# Swapping residues in a minibinder against a UPF0175 family protein

The target is a bacterial UPF0175 family protein, or possibly one domain of it.

Target sequence: MNTLTVELQMPQDVISLLDVAQADLPQRLKQLITLELYREGYISAGKGAEIIGVSKIEFIQFLAENGIHYLDQTAQELLADVVATEKLLKQKMS

Starting minibinder: GVAEVRRLLKEALRVKRETGDEAAIDRAMARFLEALREAIKAVKSEDGLDRLKVLYRQFRRNLGPLIPGLPPANQ

In silico complex, binder last:
Amino acid sequence: MNTLTVELQMPQDVISLLDVAQADLPQRLKQLITLELYREGYISAGKGAEIIGVSKIEFIQFLAENGIHYLDQTAQELLADVVATEKLLKQKMS
Amino acid sequence: GVAEVRRLLKEALRVKRETGDEAAIDRAMARFLEALREAIKAVKSEDGLDRLKVLYRQFRRNLGPLIPGLPPANQ
Repeated sequence: MNTLTVELQMPQDVISLLDVAQADLPQRLKQLITLELYREGYISAGKGAEIIGVSKIEFIQFLAENGIHYLDQTAQELLADVVATEKLLKQKMS
Repeated sequence: GVAEVRRLLKEALRVKRETGDEAAIDRAMARFLEALREAIKAVKSEDGLDRLKVLYRQFRRNLGPLIPGLPPANQ
């Protein structure tokens, strides 16, 4: 995995809100960034786990701790749900 | 693909936020759902499918209430 290291400066009173030891800040910031990337659909749970250095099971637990339910559907189940939703919307629009 | 589906979701959310034009919102939702349906049919990886599921969940929670007869989003 190619990596990029960046230096950032944050107001101390703001960064203190994270309530972690200074040595733990890099990992905590990485967790928060990764969580947002997952939430927005930029990465999979497997990729998120890879980025923060945990197993996929541990990442799913991390999602749950942050109020995000991991969806365990097949493609066929997802497709059926989407098709049904599309039909209801077409009915509204007619 | 996933990137186009995400773009259309953000467009539908923007239209809902910035206008009271129900027909415009409905059209944006329809474009998203069509793109999502095609992306699911074309998906080749567990990672791609995972990302599509997340985008559909966002749709259901934020725009789903505008579609009569749709069950509440899974909590």

Every structure and every verdict on binding here comes from computation, not from experiment.

## Step 1: V54I/Y56F

V54I/Y56F scores above the starting design and becomes the running best. Both swaps sit on the binder's third helix. I54 adds a carbon while keeping valine's place against target Y38 and G41. F56 lies along target L78, D81, V82 and T85, giving up the tyrosine's hydrogen bonds to D81 and T85.

Elsewhere, binder D50 loses a hydrogen bond to target Y70, and binder R60 its salt bridge to target D81. Better nonpolar packing may outweigh these polar losses, though neither swap can be credited alone.

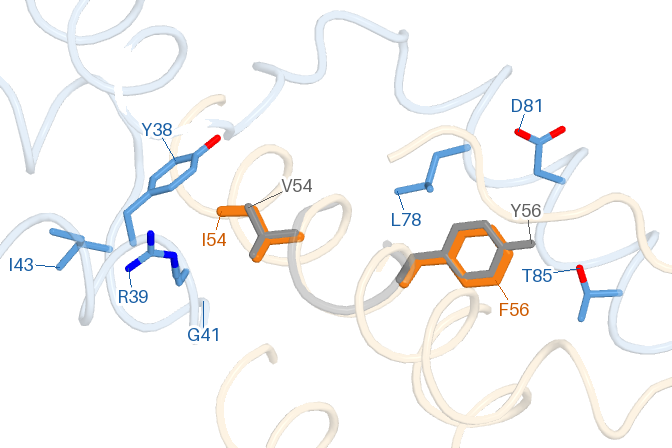
V54I/Y56F near target Y38, G41, L78, D81 and T85, with old side chains in gray, new ones in orange and target residues in blue. These views use one predicted model apiece and draw its polar contacts as dashes; the text follows the consensus of the predictions, so the two can differ.

## Step 2: L52M/L70I

L52M/L70I ranks about level with the running best and is not kept. On the third helix, leucine and methionine alike only graze target L78. In the binder's tail loop, L70 rests against target T85 and L88, while isoleucine hardly reaches them. Loosening that contact has no evident cost here.

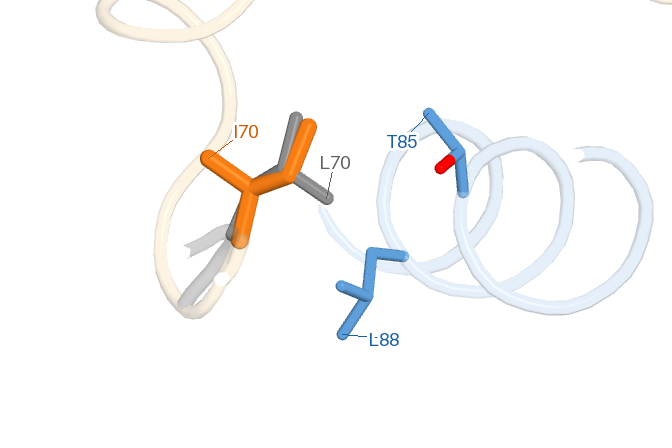
L70I beside target T85 and L88.

## Step 3: R6A/R27M

Predicted affinity is lower with R6A/R27M, so the running best stands. From the binder's first helix, R6 hydrogen-bonds to the backbone of target E40 and to Y42, and also leans against Y42. Alanine is too short for any of this and has no polar group to offer. Position 27, on the second helix, just brushes target M93 with either residue, which makes the lost arginine at 6 the likelier cause.

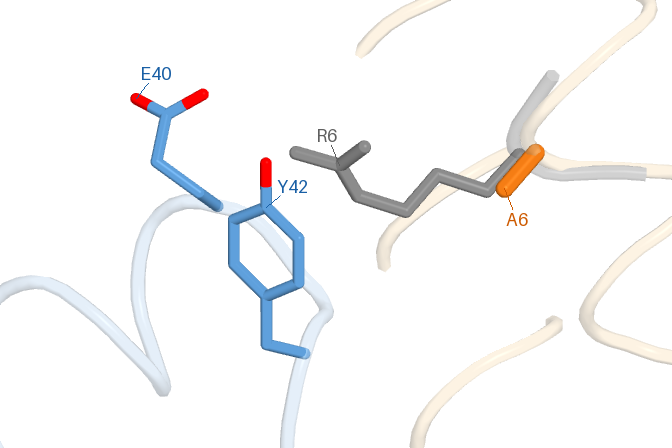
R6A next to target E40 and Y42.

## Step 4: Q58N/N74P

Q58N/N74P ranks better and takes over as the running best. N58, on the third helix, makes the same hydrogen bond to the backbone of target R39 that glutamine did. Position 74, in the tail, has no lasting contact with the target before or after. A shorter amide and a stiffer loop might each reduce the flexibility lost on binding, but the contacts themselves do not explain the gain.

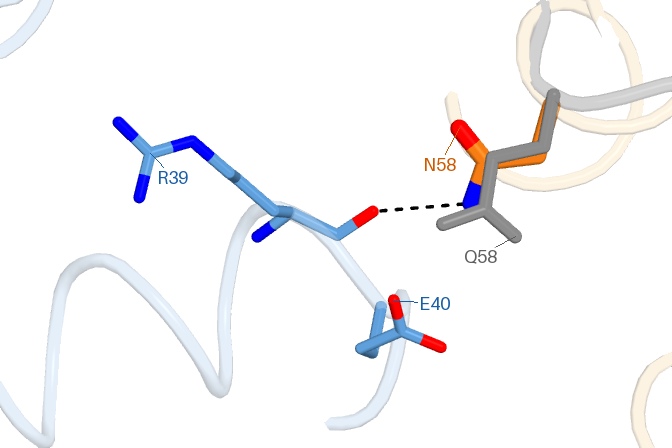
Q58N near target R39 and E40.

## Step 5: L13E/L70A

With L13E/L70A, predicted affinity is higher, and both swaps are carried forward. Position 13 on the first helix stays clear of the target. A70 gives up leucine's packing against target T85 and L88, retaining only a faint touch on L88.

Other contacts shift: binder L33 now reaches target L89, and binder P74 settles against target L71. Meanwhile, binder R37 packs less against target E86, and binder R57 loses its hydrogen bond to the backbone of target H69. A smaller residue at 70 may let the tail reseat, though a contribution from E13 cannot be excluded.

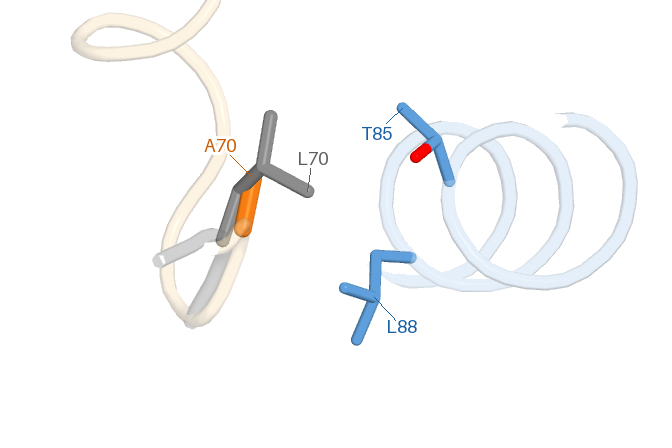
L70A beside target T85 and L88.

## Step 6: D26E/K41R

D26E/K41R leaves predicted affinity about unchanged and is set aside. Both swaps conserve charge on the second helix. E26 keeps the salt bridge to target K92 and the packing against L89, K92 and M93, while R41 meets target L79 as lysine did. The binder's tail gains a backbone hydrogen bond from Q75 to target H69, and binder E22 and L66 loosen their hold on target K92, with no clear net effect.

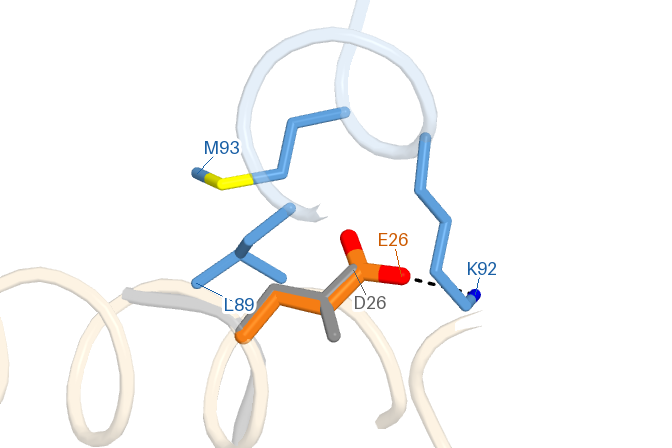
D26E with target L89, K92 and M93.

## Step 7: R51F/G69F

R51F/G69F scores far below the running best and is dropped. On the third helix, binder R51 donates hydrogen bonds to the backbone of target G41 and Y42. Phenylalanine covers the same loop, from G41 to S44, but its ring cannot supply those bonds. Binder R6 also loses its links to target E40 and Y42, and a few new hydrogen bonds nearby do not make up the difference.

Tail position 69 only skims target L88 either way. That points to R51F, although replacing a glycine could also strain the tail.

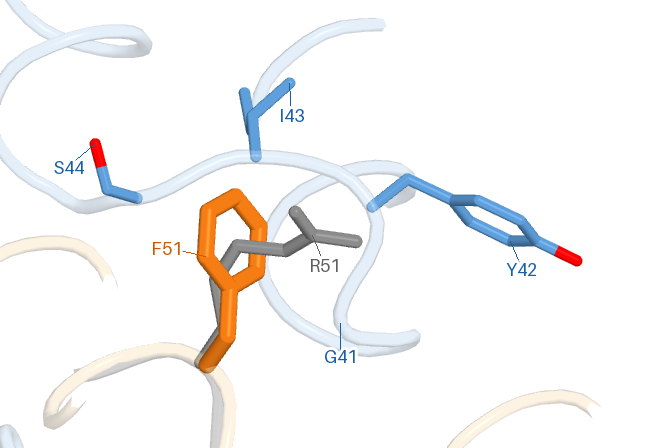
R51F against target G41, Y42, I43 and S44.

## Step 8: D26M/L66E

The score for D26M/L66E is on a par with the running best, which stays in place. M26 still lies against target L89, K92 and M93, but an uncharged side chain cannot form the salt bridge to K92. At the end of the third helix, E66 loses the backbone hydrogen bond that L66 made to the same lysine. These polar links appear dispensable, perhaps because water competes well for an exposed lysine.

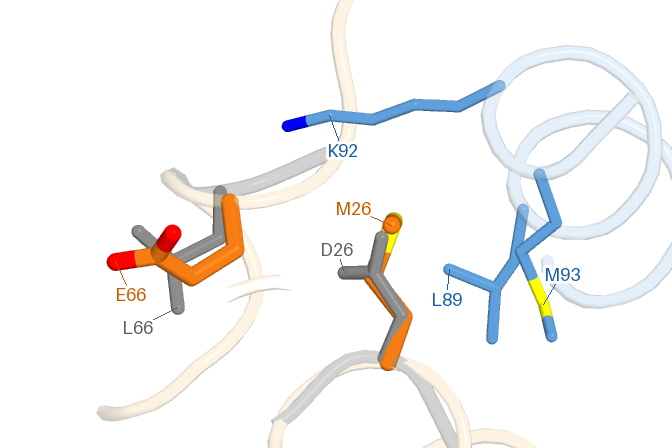
D26M/L66E around target L89, K92 and M93.

## Step 9: N58T/P74Q

N58T/P74Q ranks worse and is not adopted. Binder T58 loses the hydrogen bond to the backbone of target R39, plausibly because its hydroxyl has less reach than an amide. Q74 only brushes target H69 and L71, whereas proline sat against L71. Binder R57 regains its bond to the target's H69 backbone, yet the design still slips. Either swap, or both, could be responsible.

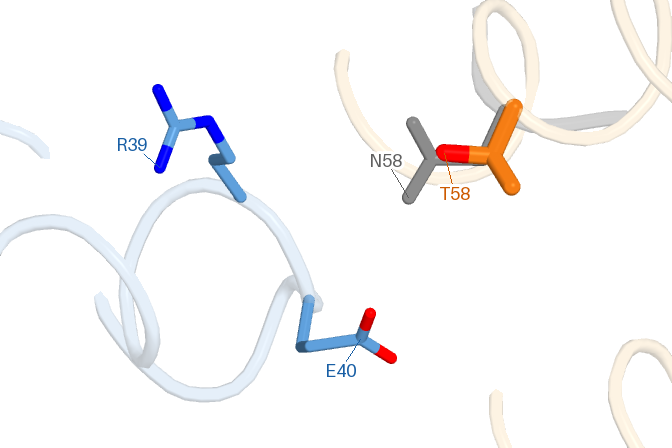
N58T near target R39 and E40.

## Step 10: L36K/R51H

Predicted affinity is much lower for L36K/R51H, and the pair is discarded. Binder H51 keeps the hydrogen bond to the backbone of target G41, but misses the one to Y42 and no longer contacts S44. As in step 7, binder R6 loses its links to target E40 and Y42, suggesting that the long arginine at 51 helps hold this region in register.

On the second helix, K36 still meets target V82. It puts a charge beside a nonpolar side chain, however, and may share the blame.

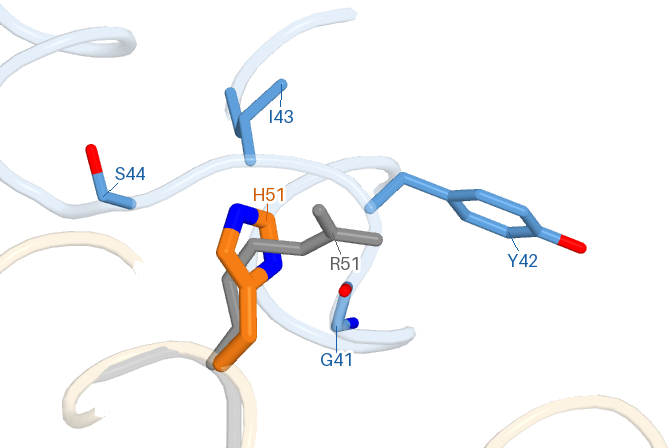
R51H against target G41, Y42, I43 and S44.

## Step 11: I54M/I67Y

I54M/I67Y scores about the same as the running best and does not replace it. Binder M54 stays on target Y38 and trades G41 for R39. In the tail, Y67 stays on target L89 and trades L88 for T85. With small gains and losses elsewhere, both positions seem able to take a different bulky side chain, provided it still finds surface to cover.

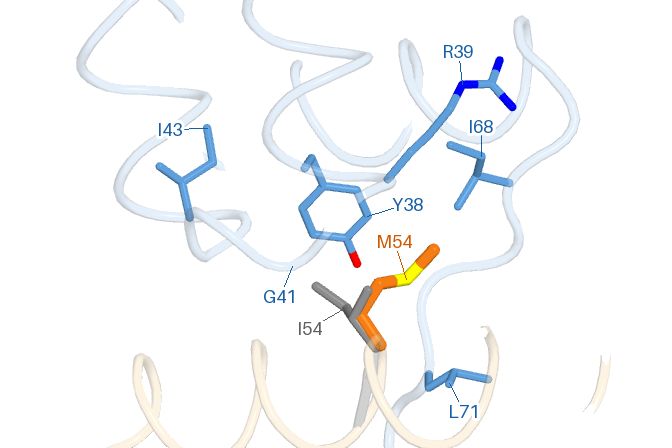
I54M among target Y38, R39, G41 and I43.

## Step 12: R6M/K53E

R6M/K53E ranks far worse, and the running best is retained. The modelled binder adopts a different pose altogether. Binder K53, on the third helix, had hydrogen-bonded to the backbone of target L71 and Q73, with its chain lying along those residues and L78. E53 ends up by target L89 and M93 instead, and binder M6 has no stable contact.

Backbone carbonyls welcome lysine's positive donor group, which glutamate cannot imitate. Losing this anchor together with R6 probably undoes the original pose.

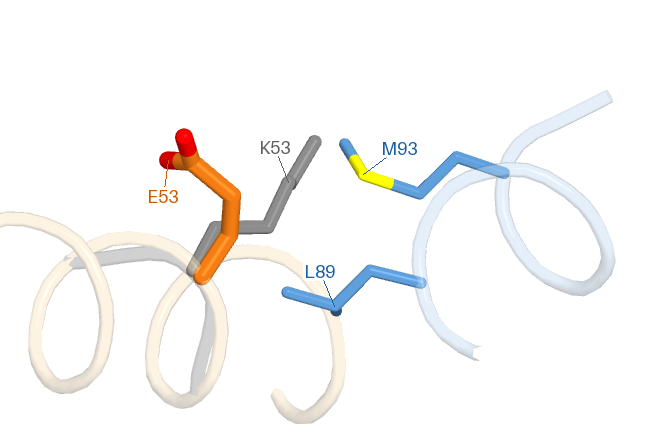
K53E with target L89 and M93, showing the old binder laid onto the new pose.

## Step 13: A30W/Q75H

A30W/Q75H makes no real difference to the ranking and is left behind. On the second helix, A30 touches only target M93, while tryptophan spreads across E86, L89, K90 and M93. The binder's last residue, 75, stays at the fringe of target G67 and H69. There is evidently room for a large ring at 30, but the wider contact brings no predicted benefit in this pair.

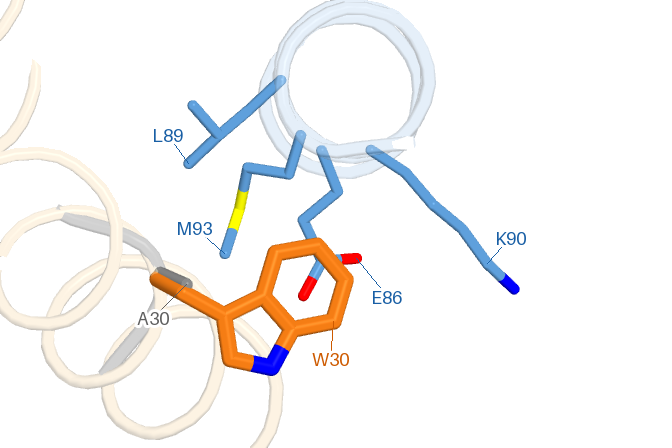
A30W across target E86, L89, K90 and M93.

## Step 14: R27Y/A30L

R27Y/A30L also scores level with the running best and is not kept. Binder L30 reaches target L89 and K90 as well as M93, while Y27 has as little contact with M93 as arginine had. Binder E34 comes close to target E86, and these like charges could offset a packing gain. Taken with step 13, though, the simpler reading is that bulk here adds little.

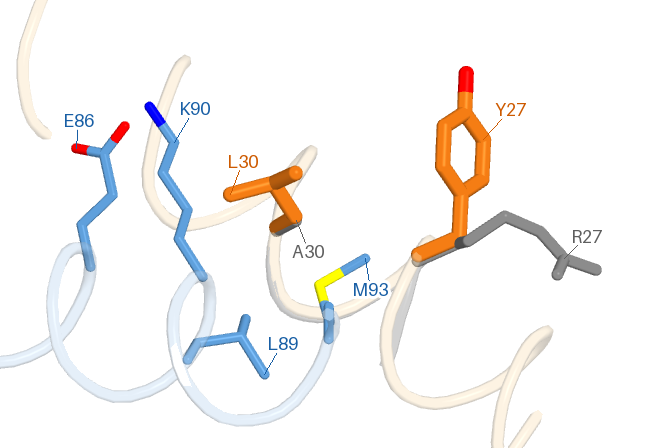
R27Y/A30L near target E86, L89, K90 and M93.

## Step 15: D50Y/I54V

D50Y/I54V falls far below the running best in score and is rejected. Binder D50, on the third helix, sits against target S44 and Y70 and hydrogen-bonds to the backbone of A45, a good job for a short carboxylate. Tyrosine loses that bond and instead reaches target Y38, G41, I43, S44 and L71, bonding to the Y38 backbone.

Binder V54 keeps only target G41, and binder R6 loses its links to target E40 and Y42. Valine did contact Y38 in the starting design, so the bulky ring probably disrupts the site, although the reversion at 54 may add to the loss.

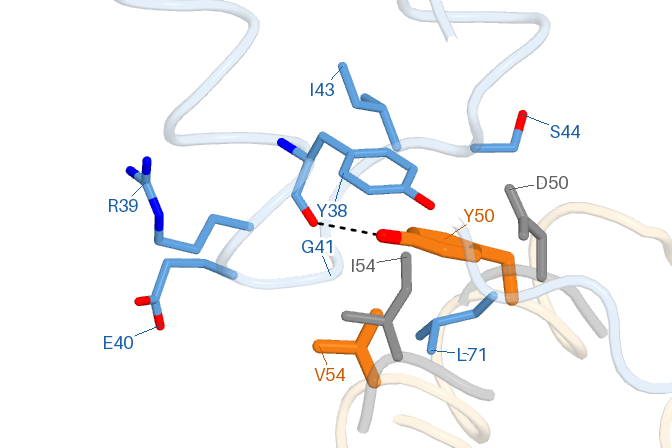
D50Y/I54V among target Y38, G41, I43, S44 and L71.

## Step 16: R27H/L66G

Predicted affinity holds steady with R27H/L66G, so the running best is unchanged. Binder H27 makes fuller contact with target M93 than arginine did. G66 keeps the hydrogen bond to target K92, which uses the binder's backbone and needs no side chain. The leucine appears to contribute little to the interface.

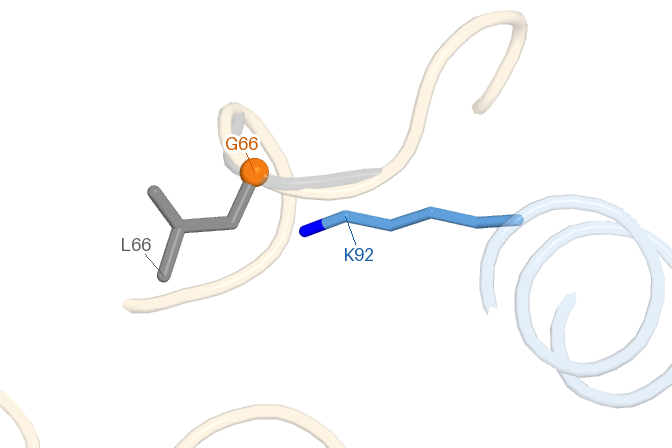
L66G beside target K92.

## Step 17: F56D/N58R

F56D/N58R ranks much worse and is not carried forward. Binder F56 covers target L78, D81, V82 and T85, whereas aspartate reaches only L78. It also brings a negative charge to a largely nonpolar patch that already holds the acidic D81. Binder R58 exchanges the hydrogen bond to the target's R39 backbone for a salt bridge with E40. The lost ring is the likeliest cause, though the swaps are not tested separately.

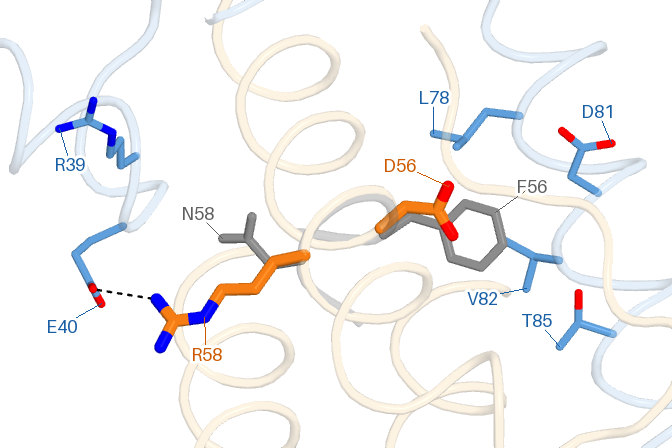
F56D/N58R with target R39, E40, L78, D81, V82 and T85.

## The best design

The best design overall comes from step 5 and carries L13E/V54I/Y56F/Q58N/L70A/N74P. It ranks far better than the start, and its interface is predicted with confidence.

Final sequence: GVAEVRRLLKEAERVKRETGDEAAIDRAMARFLEALREAIKAVKSEDGLDRLKILFRNFRRNLGPLIPGAPPAPQ

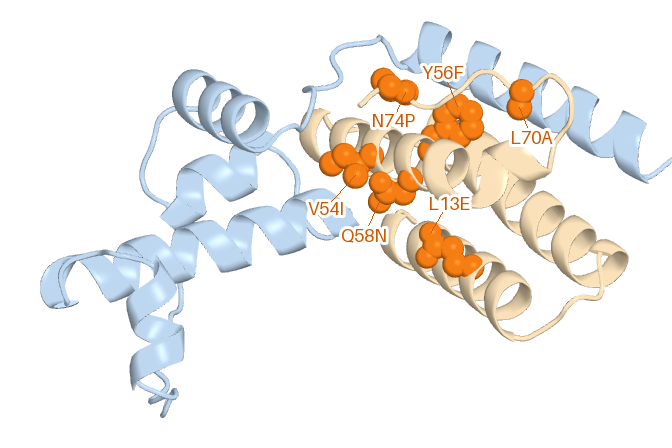
The final complex, with the target in pale blue, the binder in pale orange and the side chains that differ from the start as orange spheres.

## What this target wants

The predictions favor polar side chains matched to the target's exposed backbone. Binder R6 and R51 engage target E40 to Y42, a short acidic D50 meets target A45, and K53 bonds to target L71 and Q73. An amide at binder 58 suits the target's R39 backbone.

They also favor nonpolar cover for the target helix running from A75 to L89. Binder F56 lies there alongside L33, L36 and I40, although L33 and I40 are never varied. A medium hydrophobic residue at binder 54, isoleucine or methionine, fits against target Y38. The best tail has alanine at 70 and proline at 74, each introduced with another swap.

Binder positions 26, 27, 30 and 66, near target K92 and M93, tolerate change without gaining from it. The changes to avoid, each seen in a pair that scores poorly, are removing R6, putting a ring at 50 or 51, reversing the charge at 53, and placing a charge at 36 or 56.